The starting design is a nanobody (VHH) modelled against coiled-coil-helix-coiled-coil-helix domain-containing protein 7 from Opiinae, or possibly one domain of it. All structures and outcomes here come from computer prediction, not measurement, and real binding may differ.

Target: MAKNKSEIETVRQEAILKNPCFEESEGTRKCLEKNVYDRKPCFLYFENFKRCKQFWNIVKWTRRSEGIEPELPPPDERKKIKAEFMQKLHGQ

Starting nanobody: QVQLQESGGGSVQAGGSLRLSCVASGSVSGIKRTDWYRQAPGKQRELVAGIWSGGSTTYGDFVKGRFTISRDNAKNTVYLQMDSLKPEDTAVYYCAALVVSPDLTLAFYWGHGTQVTVSS

Here is the predicted structure of the unmutated complex.
């Protein structure tokens, strides 16, 4: 059963808090729904989601090693931290 | 497959200096960060310093400017210069390397450690 709009938005914000790849997972889900759950036309959505998950695991691991809390950055810091790590991983 | 070999450990008096070296060999092109950790008897292992392939560095709070991490890419060697040593710096020091493949898969490699002993 669908919940009211306020409850749906609350669940969405909790998912974003816990999942730095929420938008990527939603893109994959929407692609599958559009294509009657045929995975082939959605290949790039799956690859994008996979790479997103791997990237944020590197971020979390690094922050844990440095004693930084929280290990998963809060949503409002993620854009900045993503840019910093992209430079670190691709720098030189 | 990365192999790490530490050297430069030993015994010194308080106030002295040591330089640790970590030589990497094998498939070294994927190394994105190299760290020094230390572990004293009865204590948890802790980060001393780290250096990213792009040159940015991080240090444990206890370092307080006394140690410097650096890298010589031509020799695949990362150094830890330790100055103003204190007895509480006595520990086994480990080199560790973070390897990241192009598909962002992680691998982490450890050296065997080198003993540092600082006496009063």
């Amino acid at each position: 059963m669908a919940k009211n709009k306020s409850e749906i938005e609350t669940v969405r914000q909790e998912a974003i808090l816990k999942n730095p790849c929420f938008e990527e997972s939603e893109g994959t889900r929407k692609c599958l729904e559009k294509n009657v759950y045929d995975r082939k036309p959605c290949f790039l959505y799956f690859e994008n989601f996979k790479r997103c998950k791997q990237f944020w695991n590197i971020v979390k691991w690094t922050r844990r090693s440095e004693g930084i809390e929280p290990e998963l950055p809060p949503p409002d810091e993620r854009k900045k931290i993503k840019a910093e790590f992209m430079q670190k991983l691709h720098g030189q | 497959q990365v192999q790490l070999q530490e050297s430069g450990g030993g015994s010194v008096q308080a106030g002295g200096s040591l330089r640790l070296s970590c030589v990497a060999s094998g498939s070294v092109s994927g190394i994105k960060r190299t760290d020094w950790y230390r572990q004293a008897p009865g204590k948890q292992r802790e980060l001393v310093a780290g250096i990213w392939s792009g040159g940015s560095t991080t240090y444990g709070d206890f370092v307080k400017g006394r140690f410097t991490i650096s890298r010589d890419n031509a020799k695949n060697t990362v150094y830890l210069q330790m100055d103003s040593l204190k007895p509480e710096d006595t520990a086994v020091y480990y080199c560790a390397a973070l390897v990241v493949s192009p598909d962002l898969t992680l691998a982490f490699y450890w050296g065997h450690g080198t003993q540092v002993t600082v006496s009063s």

Residues are numbered sequentially along each chain, not by an antibody scheme. The nanobody lies across two helical stretches of the target. In CDR1, K32 rests on target L89, and R33 forms a salt bridge with target E66. In CDR2, W52 sits against target T62, F85 and K88, while S53 makes a backbone hydrogen bond to target Q92. Binder T58 and framework L47 also lean on E66. From CDR3, V100 and L106 meet target I58, L104 meets target Q54, and F108 meets target W61.

Each step makes one substitution in the baseline, the best design so far.

## Step 1: position 53

Binder S53 hydrogen-bonds through backbone to target Q92. What does S to H at position 53 do?

Result: Predicted binding is essentially unchanged, and S53 stays. The histidine only grazes target G91. The bond to Q92 disappears at no evident cost, suggesting it contributes little.

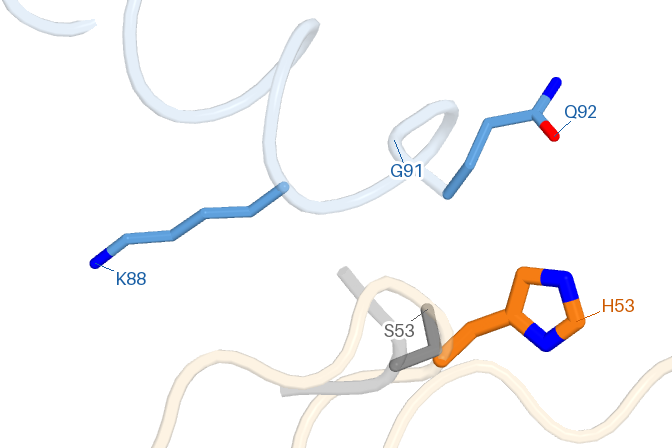
S to H at position 53 near target K88, G91 and Q92, with the old side chain gray, the new one orange and target residues blue. The close-ups each come from a single predicted structure, whose polar contacts are dashed; only those that persist from model to model count as bonds in the text.

## Step 2: position 52

Binder W52 lies against target T62, F85 and K88. How does W to H at position 52 fare?

Result: Predicted binding is reduced, so W52 stays. The variant has no reliable placement on the target. Histidine is aromatic but smaller and more polar, and probably cannot cover the surface that tryptophan spans between the helices.

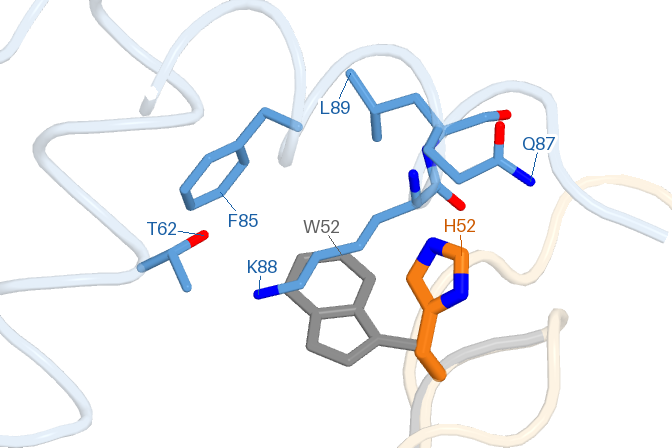
W to H at position 52, laid onto the earlier pose, with target T62, F85, Q87, K88 and L89.

## Step 3: position 58

Binder T58 rests on target E66. What follows from T to H at position 58?

Result: Predicted affinity increases, and H58 enters the baseline. It touches the same glutamate. The ring may offer a broader polar surface to E66, though no new contact accounts for the gain.

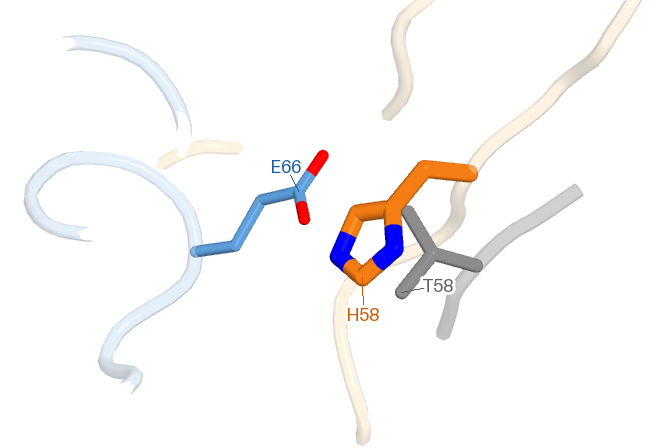
T to H at position 58 beside target E66.

## Step 4: position 104

In the current baseline, binder L104 leans on target R51. What is the effect of L to R at position 104?

Result: The substitution is expected to hurt and is dropped. It places a positive charge close to R51, so repulsion is the likely cause. Elsewhere, binder L47 shifts from target E66 to S65, and binder W52 loses touch with target T62.

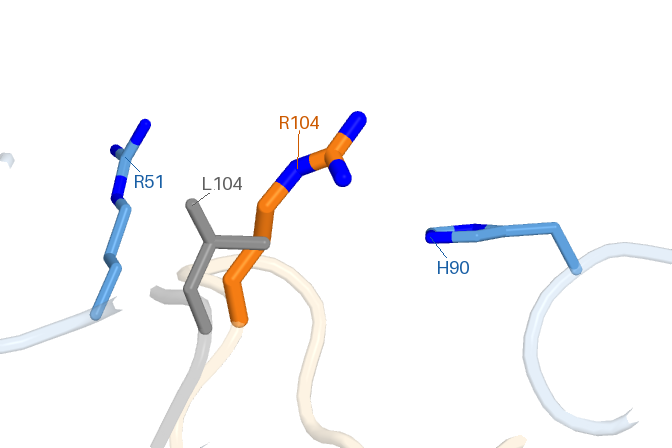
L to R at position 104, with the old binder laid onto the new pose, near target R51 and H90.

## Step 5: position 104

Binder L104 still sits against target R51. What about L to M at position 104?

Result: Predicted affinity holds about level, and leucine remains. Methionine settles against target Q54 and F55. One flexible nonpolar side chain seems to serve about as well as another here.

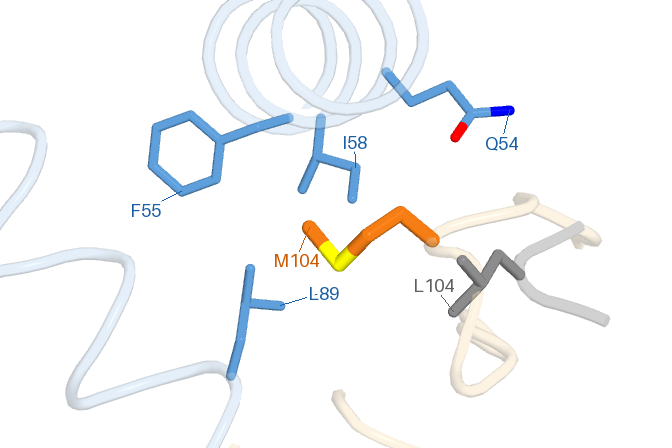
L to M at position 104, with the old binder laid onto the new pose, near target Q54, F55, I58 and L89.

## Step 6: position 33

Binder R33 forms a salt bridge with target E66. What happens with R to L at position 33?

Result: Predicted affinity decreases sharply, and R33 is retained. The variant cannot be positioned with confidence. Leucine has no charge to pair with E66, which suggests that the salt bridge anchors the interface.

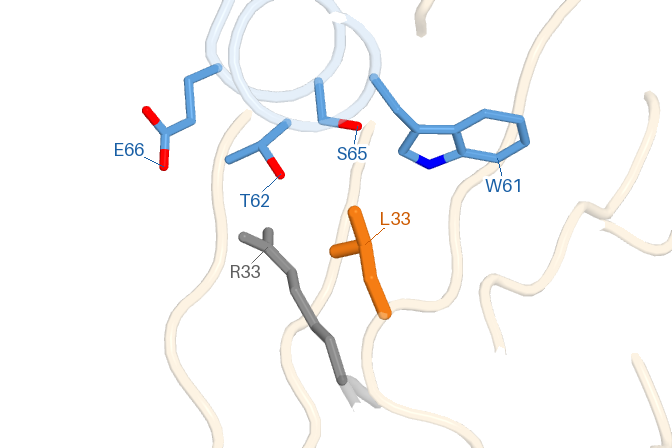
R to L at position 33 near target W61, T62, S65 and E66.

## Step 7: position 54

Binder G54 only brushes target K88, G91 and Q92. What does G to Q at position 54 bring?

Result: Predicted binding is improved, and the glutamine is carried forward. It lies along target K88, plausibly adding contact where glycine has no side chain to offer. Binder P102 also gains a backbone hydrogen bond to target R51, so the benefit may not be wholly local.

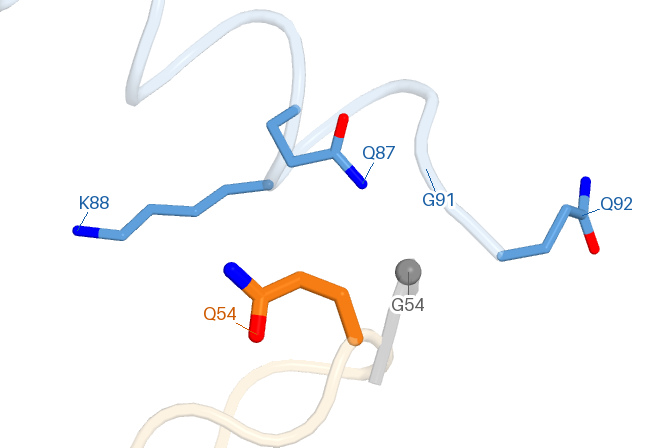
G to Q at binder position 54 near target Q87, K88, G91 and Q92.

## Step 8: position 104

Binder L104 now rests on target F55 and I58. How does L to N at position 104 compare?

Result: Predicted binding is about the same, so the baseline stands. Asparagine lies against target R51, and binder P102 loses its hydrogen bond to that residue. This position apparently does not require a hydrophobic side chain.

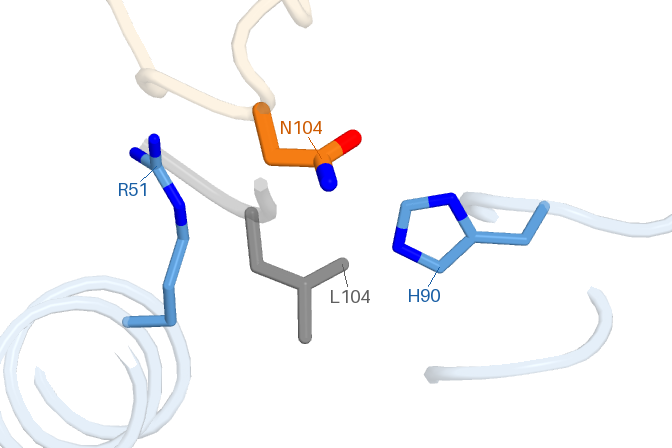
L to N at position 104, with the old binder laid onto the new pose, near target R51 and H90.

## Step 9: position 58

Binder H58 sits against target E66. What comes of H to R at position 58?

Result: Predicted affinity decreases, and H58 is kept. Arginine maintains the contact and adds a salt bridge to E66, so the contacts do not explain the loss. Perhaps E66, already paired with binder R33, is better suited by a compact ring than by another long, charged side chain.

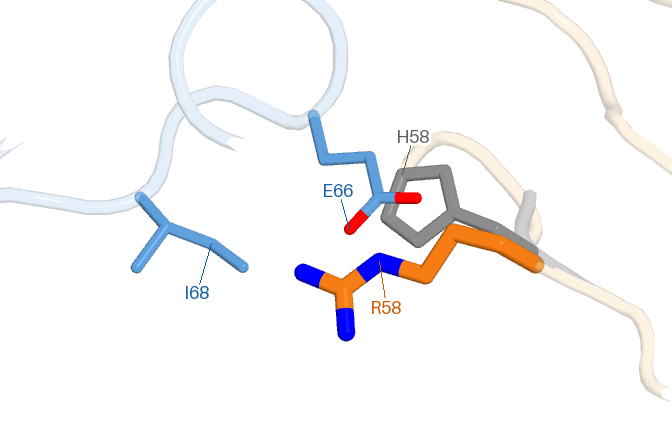
H to R at binder position 58 near target E66 and I68.

## Step 10: position 104

Binder L104 touches target F55 and I58. What does L to M at position 104 do now that binder Q54 is present?

Result: Predicted binding is effectively unchanged, and L104 stays. Methionine reaches target R51, Q54 and F55. The uncharged residues tried here find different neighbours with similar outcomes, suggesting a loose fit.

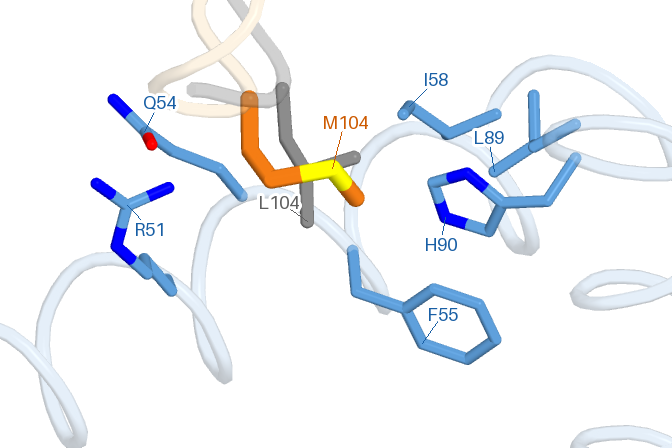
L to M at position 104 near target R51, Q54, F55, I58, L89 and H90.

## Step 11: position 33

Binder R33 pairs with target E66. How does R to M at position 33 turn out?

Result: This is expected to hurt badly and is discarded. No dependable binding arrangement emerges. Methionine approaches arginine's length but, like leucine, is uncharged, so reach alone seems unable to replace the charged, hydrogen-bonding tip.

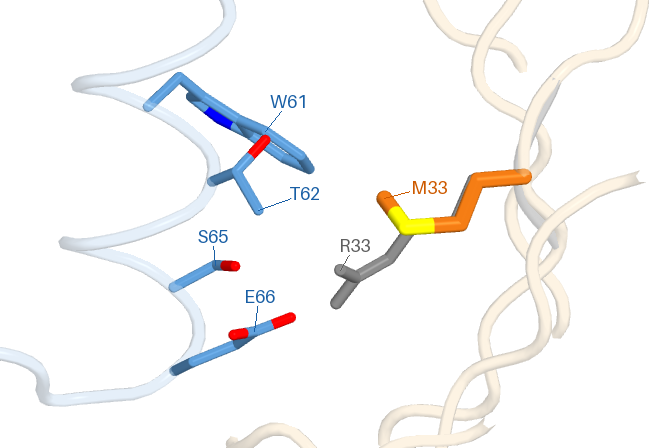
R to M at position 33, laid onto the earlier pose, with target W61, T62, S65 and E66.

## Step 12: position 106

Binder L106 rests on target I58. What is the effect of L to N at position 106?

Result: The substitution is expected to help, and N106 joins the baseline. Asparagine keeps the I58 contact and hydrogen-bonds to target Q54, a likely source of the gain: it is close to leucine in shape but carries an amide. Meanwhile, binder L47 picks up target S65, and binder P102 loses its hydrogen bond to target R51.

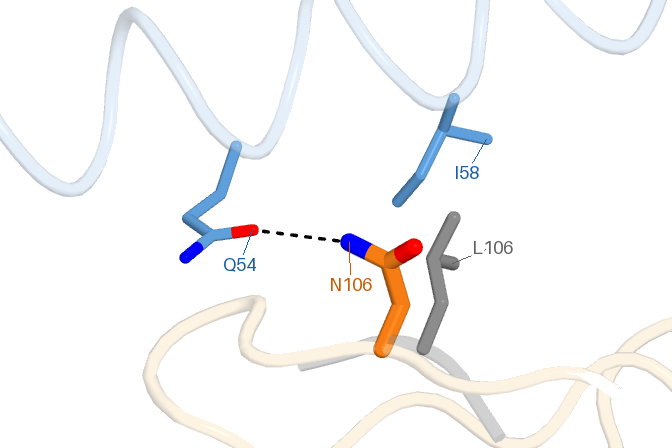
L to N at position 106 beside target Q54 and I58.

## Step 13: position 52

Binder W52 contacts target T62, F85 and K88. What follows from W to E at position 52?

Result: Predicted binding is greatly reduced, and tryptophan remains. The variant's placement is uncertain. Glutamate could in principle pair with K88, but together with the histidine outcome, this points to a need for a large nonpolar face.

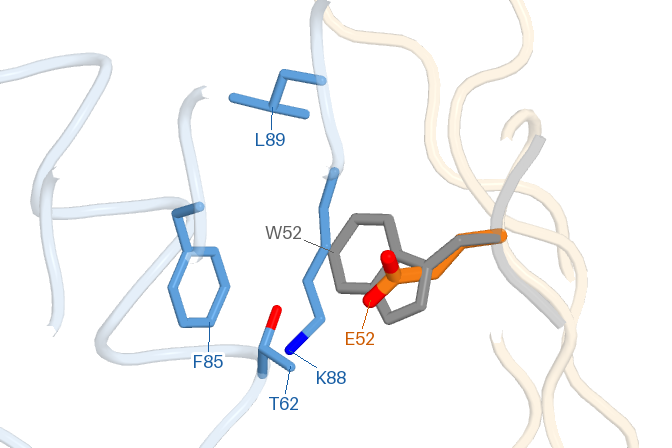
W to E at position 52, laid onto the earlier pose, with target T62, F85, K88 and L89.

## Step 14: position 35

Binder D35 makes only glancing contact with target W61. What happens with D to Y at position 35?

Result: Predicted affinity decreases steeply, so D35 stays. The model finds no convincing fit, and the faint original contact does not explain why. Tyrosine may crowd the interface, or aspartate may help hold neighbouring binder side chains in place.

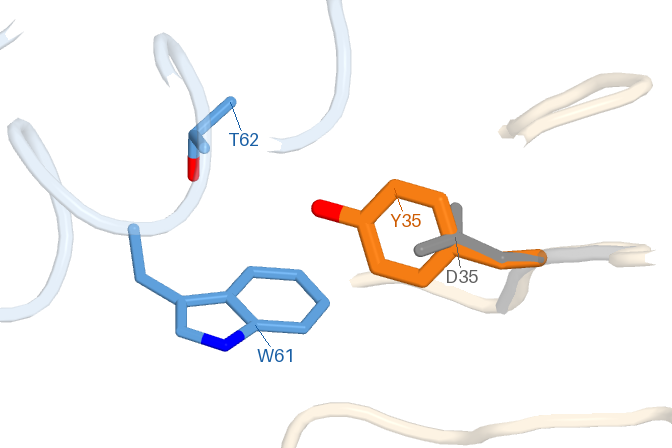
D to Y at position 35, laid onto the earlier pose, with target W61 and T62.

## Step 15: position 98

Binder L98 just reaches target I58. How does L to F at position 98 fare?

Result: Predicted binding is reduced, and L98 is retained. Phenylalanine does press against I58, but binder N106 loses its own contact there. The larger ring probably disturbs a neighbour that already fits.

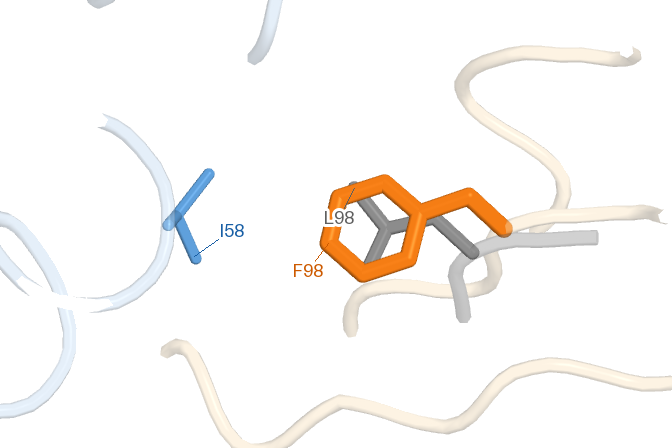
L to F at position 98 beside target I58.

## Step 16: position 108

Binder F108 lies against target W61. What does F to R at position 108 do?

Result: Predicted affinity increases, and R108 is adopted. Arginine also lies against W61. Its flat, charged end could make a cation–π interaction with the tryptophan ring, although this is an inference, since the contact partner is the same.

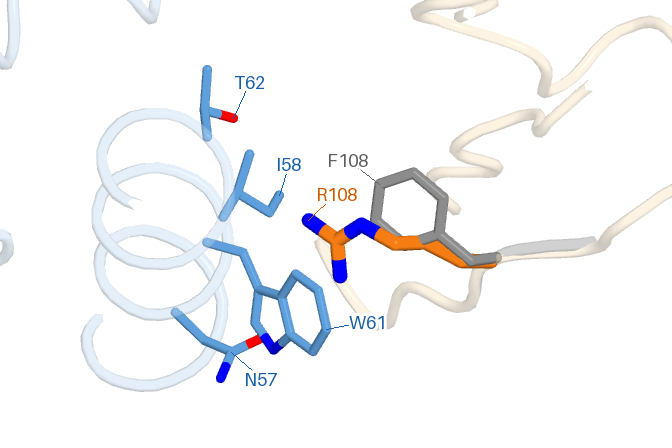
F to R at position 108 near target N57, I58, W61 and T62.

## Step 17: position 103

Binder D103 skims target K50 and R51. What comes of D to F at position 103?

Result: Predicted binding is strongly reduced, and D103 stays. The variant has no trustworthy position on the target. Aspartate may complement these positive charges even without close contact, or help shape CDR3, and a bulky hydrophobic ring may do neither.

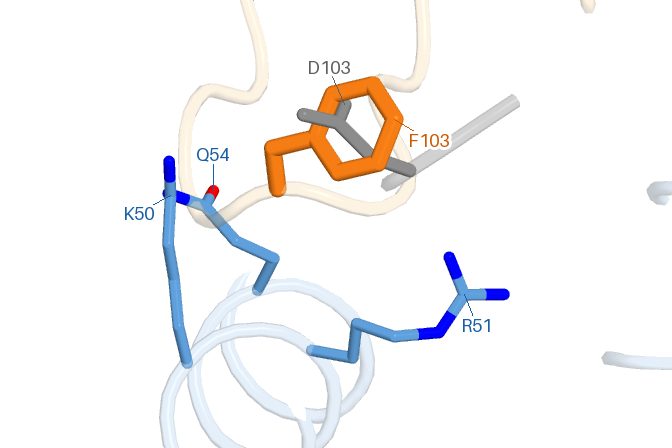
D to F at position 103, laid onto the earlier pose, with target K50, R51 and Q54.

## The resulting design

The best design carries T to H at position 58, G to Q at position 54, L to N at position 106 and F to R at position 108. Its predicted binding is greatly improved over the start, and its interface is modelled with confidence. In this model, binder K32 hydrogen-bonds to the backbone of target L89, and binder P102 again has its backbone hydrogen bond to target R51.

Final nanobody: QVQLQESGGGSVQAGGSLRLSCVASGSVSGIKRTDWYRQAPGKQRELVAGIWSQGSTHYGDFVKGRFTISRDNAKNTVYLQMDSLKPEDTAVYYCAALVVSPDLTNARYWGHGTQVTVSS

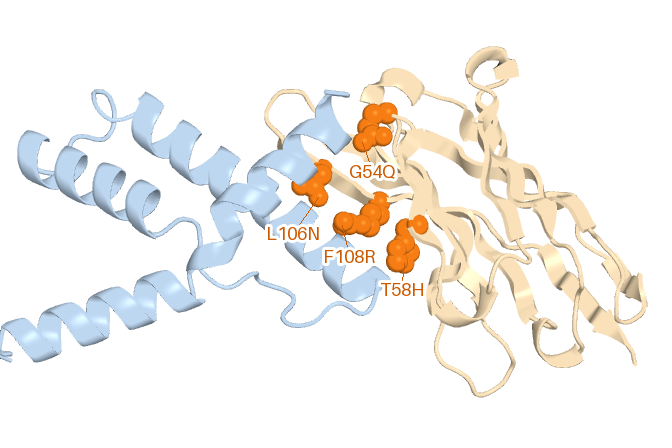
The final complex, with the target pale blue, the binder pale orange and side chains that differ from the start as orange spheres.

## What this target wants

The predictions favor an interface anchored by arginine at binder position 33, paired with target E66, and tryptophan at position 52, covering target T62, F85 and K88. Around these, they favor polar side chains that also lie against the target: histidine at binder position 58 on E66, glutamine at 54 along K88, asparagine at 106 reaching target Q54 and I58, and arginine at 108 on W61.

Binder position 104 accepts leucine, methionine or asparagine, and position 53 accepts serine or histidine. The predictions disfavor uncharged, nonpolar replacements for binder R33, smaller polar replacements for W52, arginine at 104 beside target R51, and arginine at 58 despite its salt bridge. They also argue against bulky aromatics in place of binder D35, L98 or D103, even though those residues scarcely touch the target.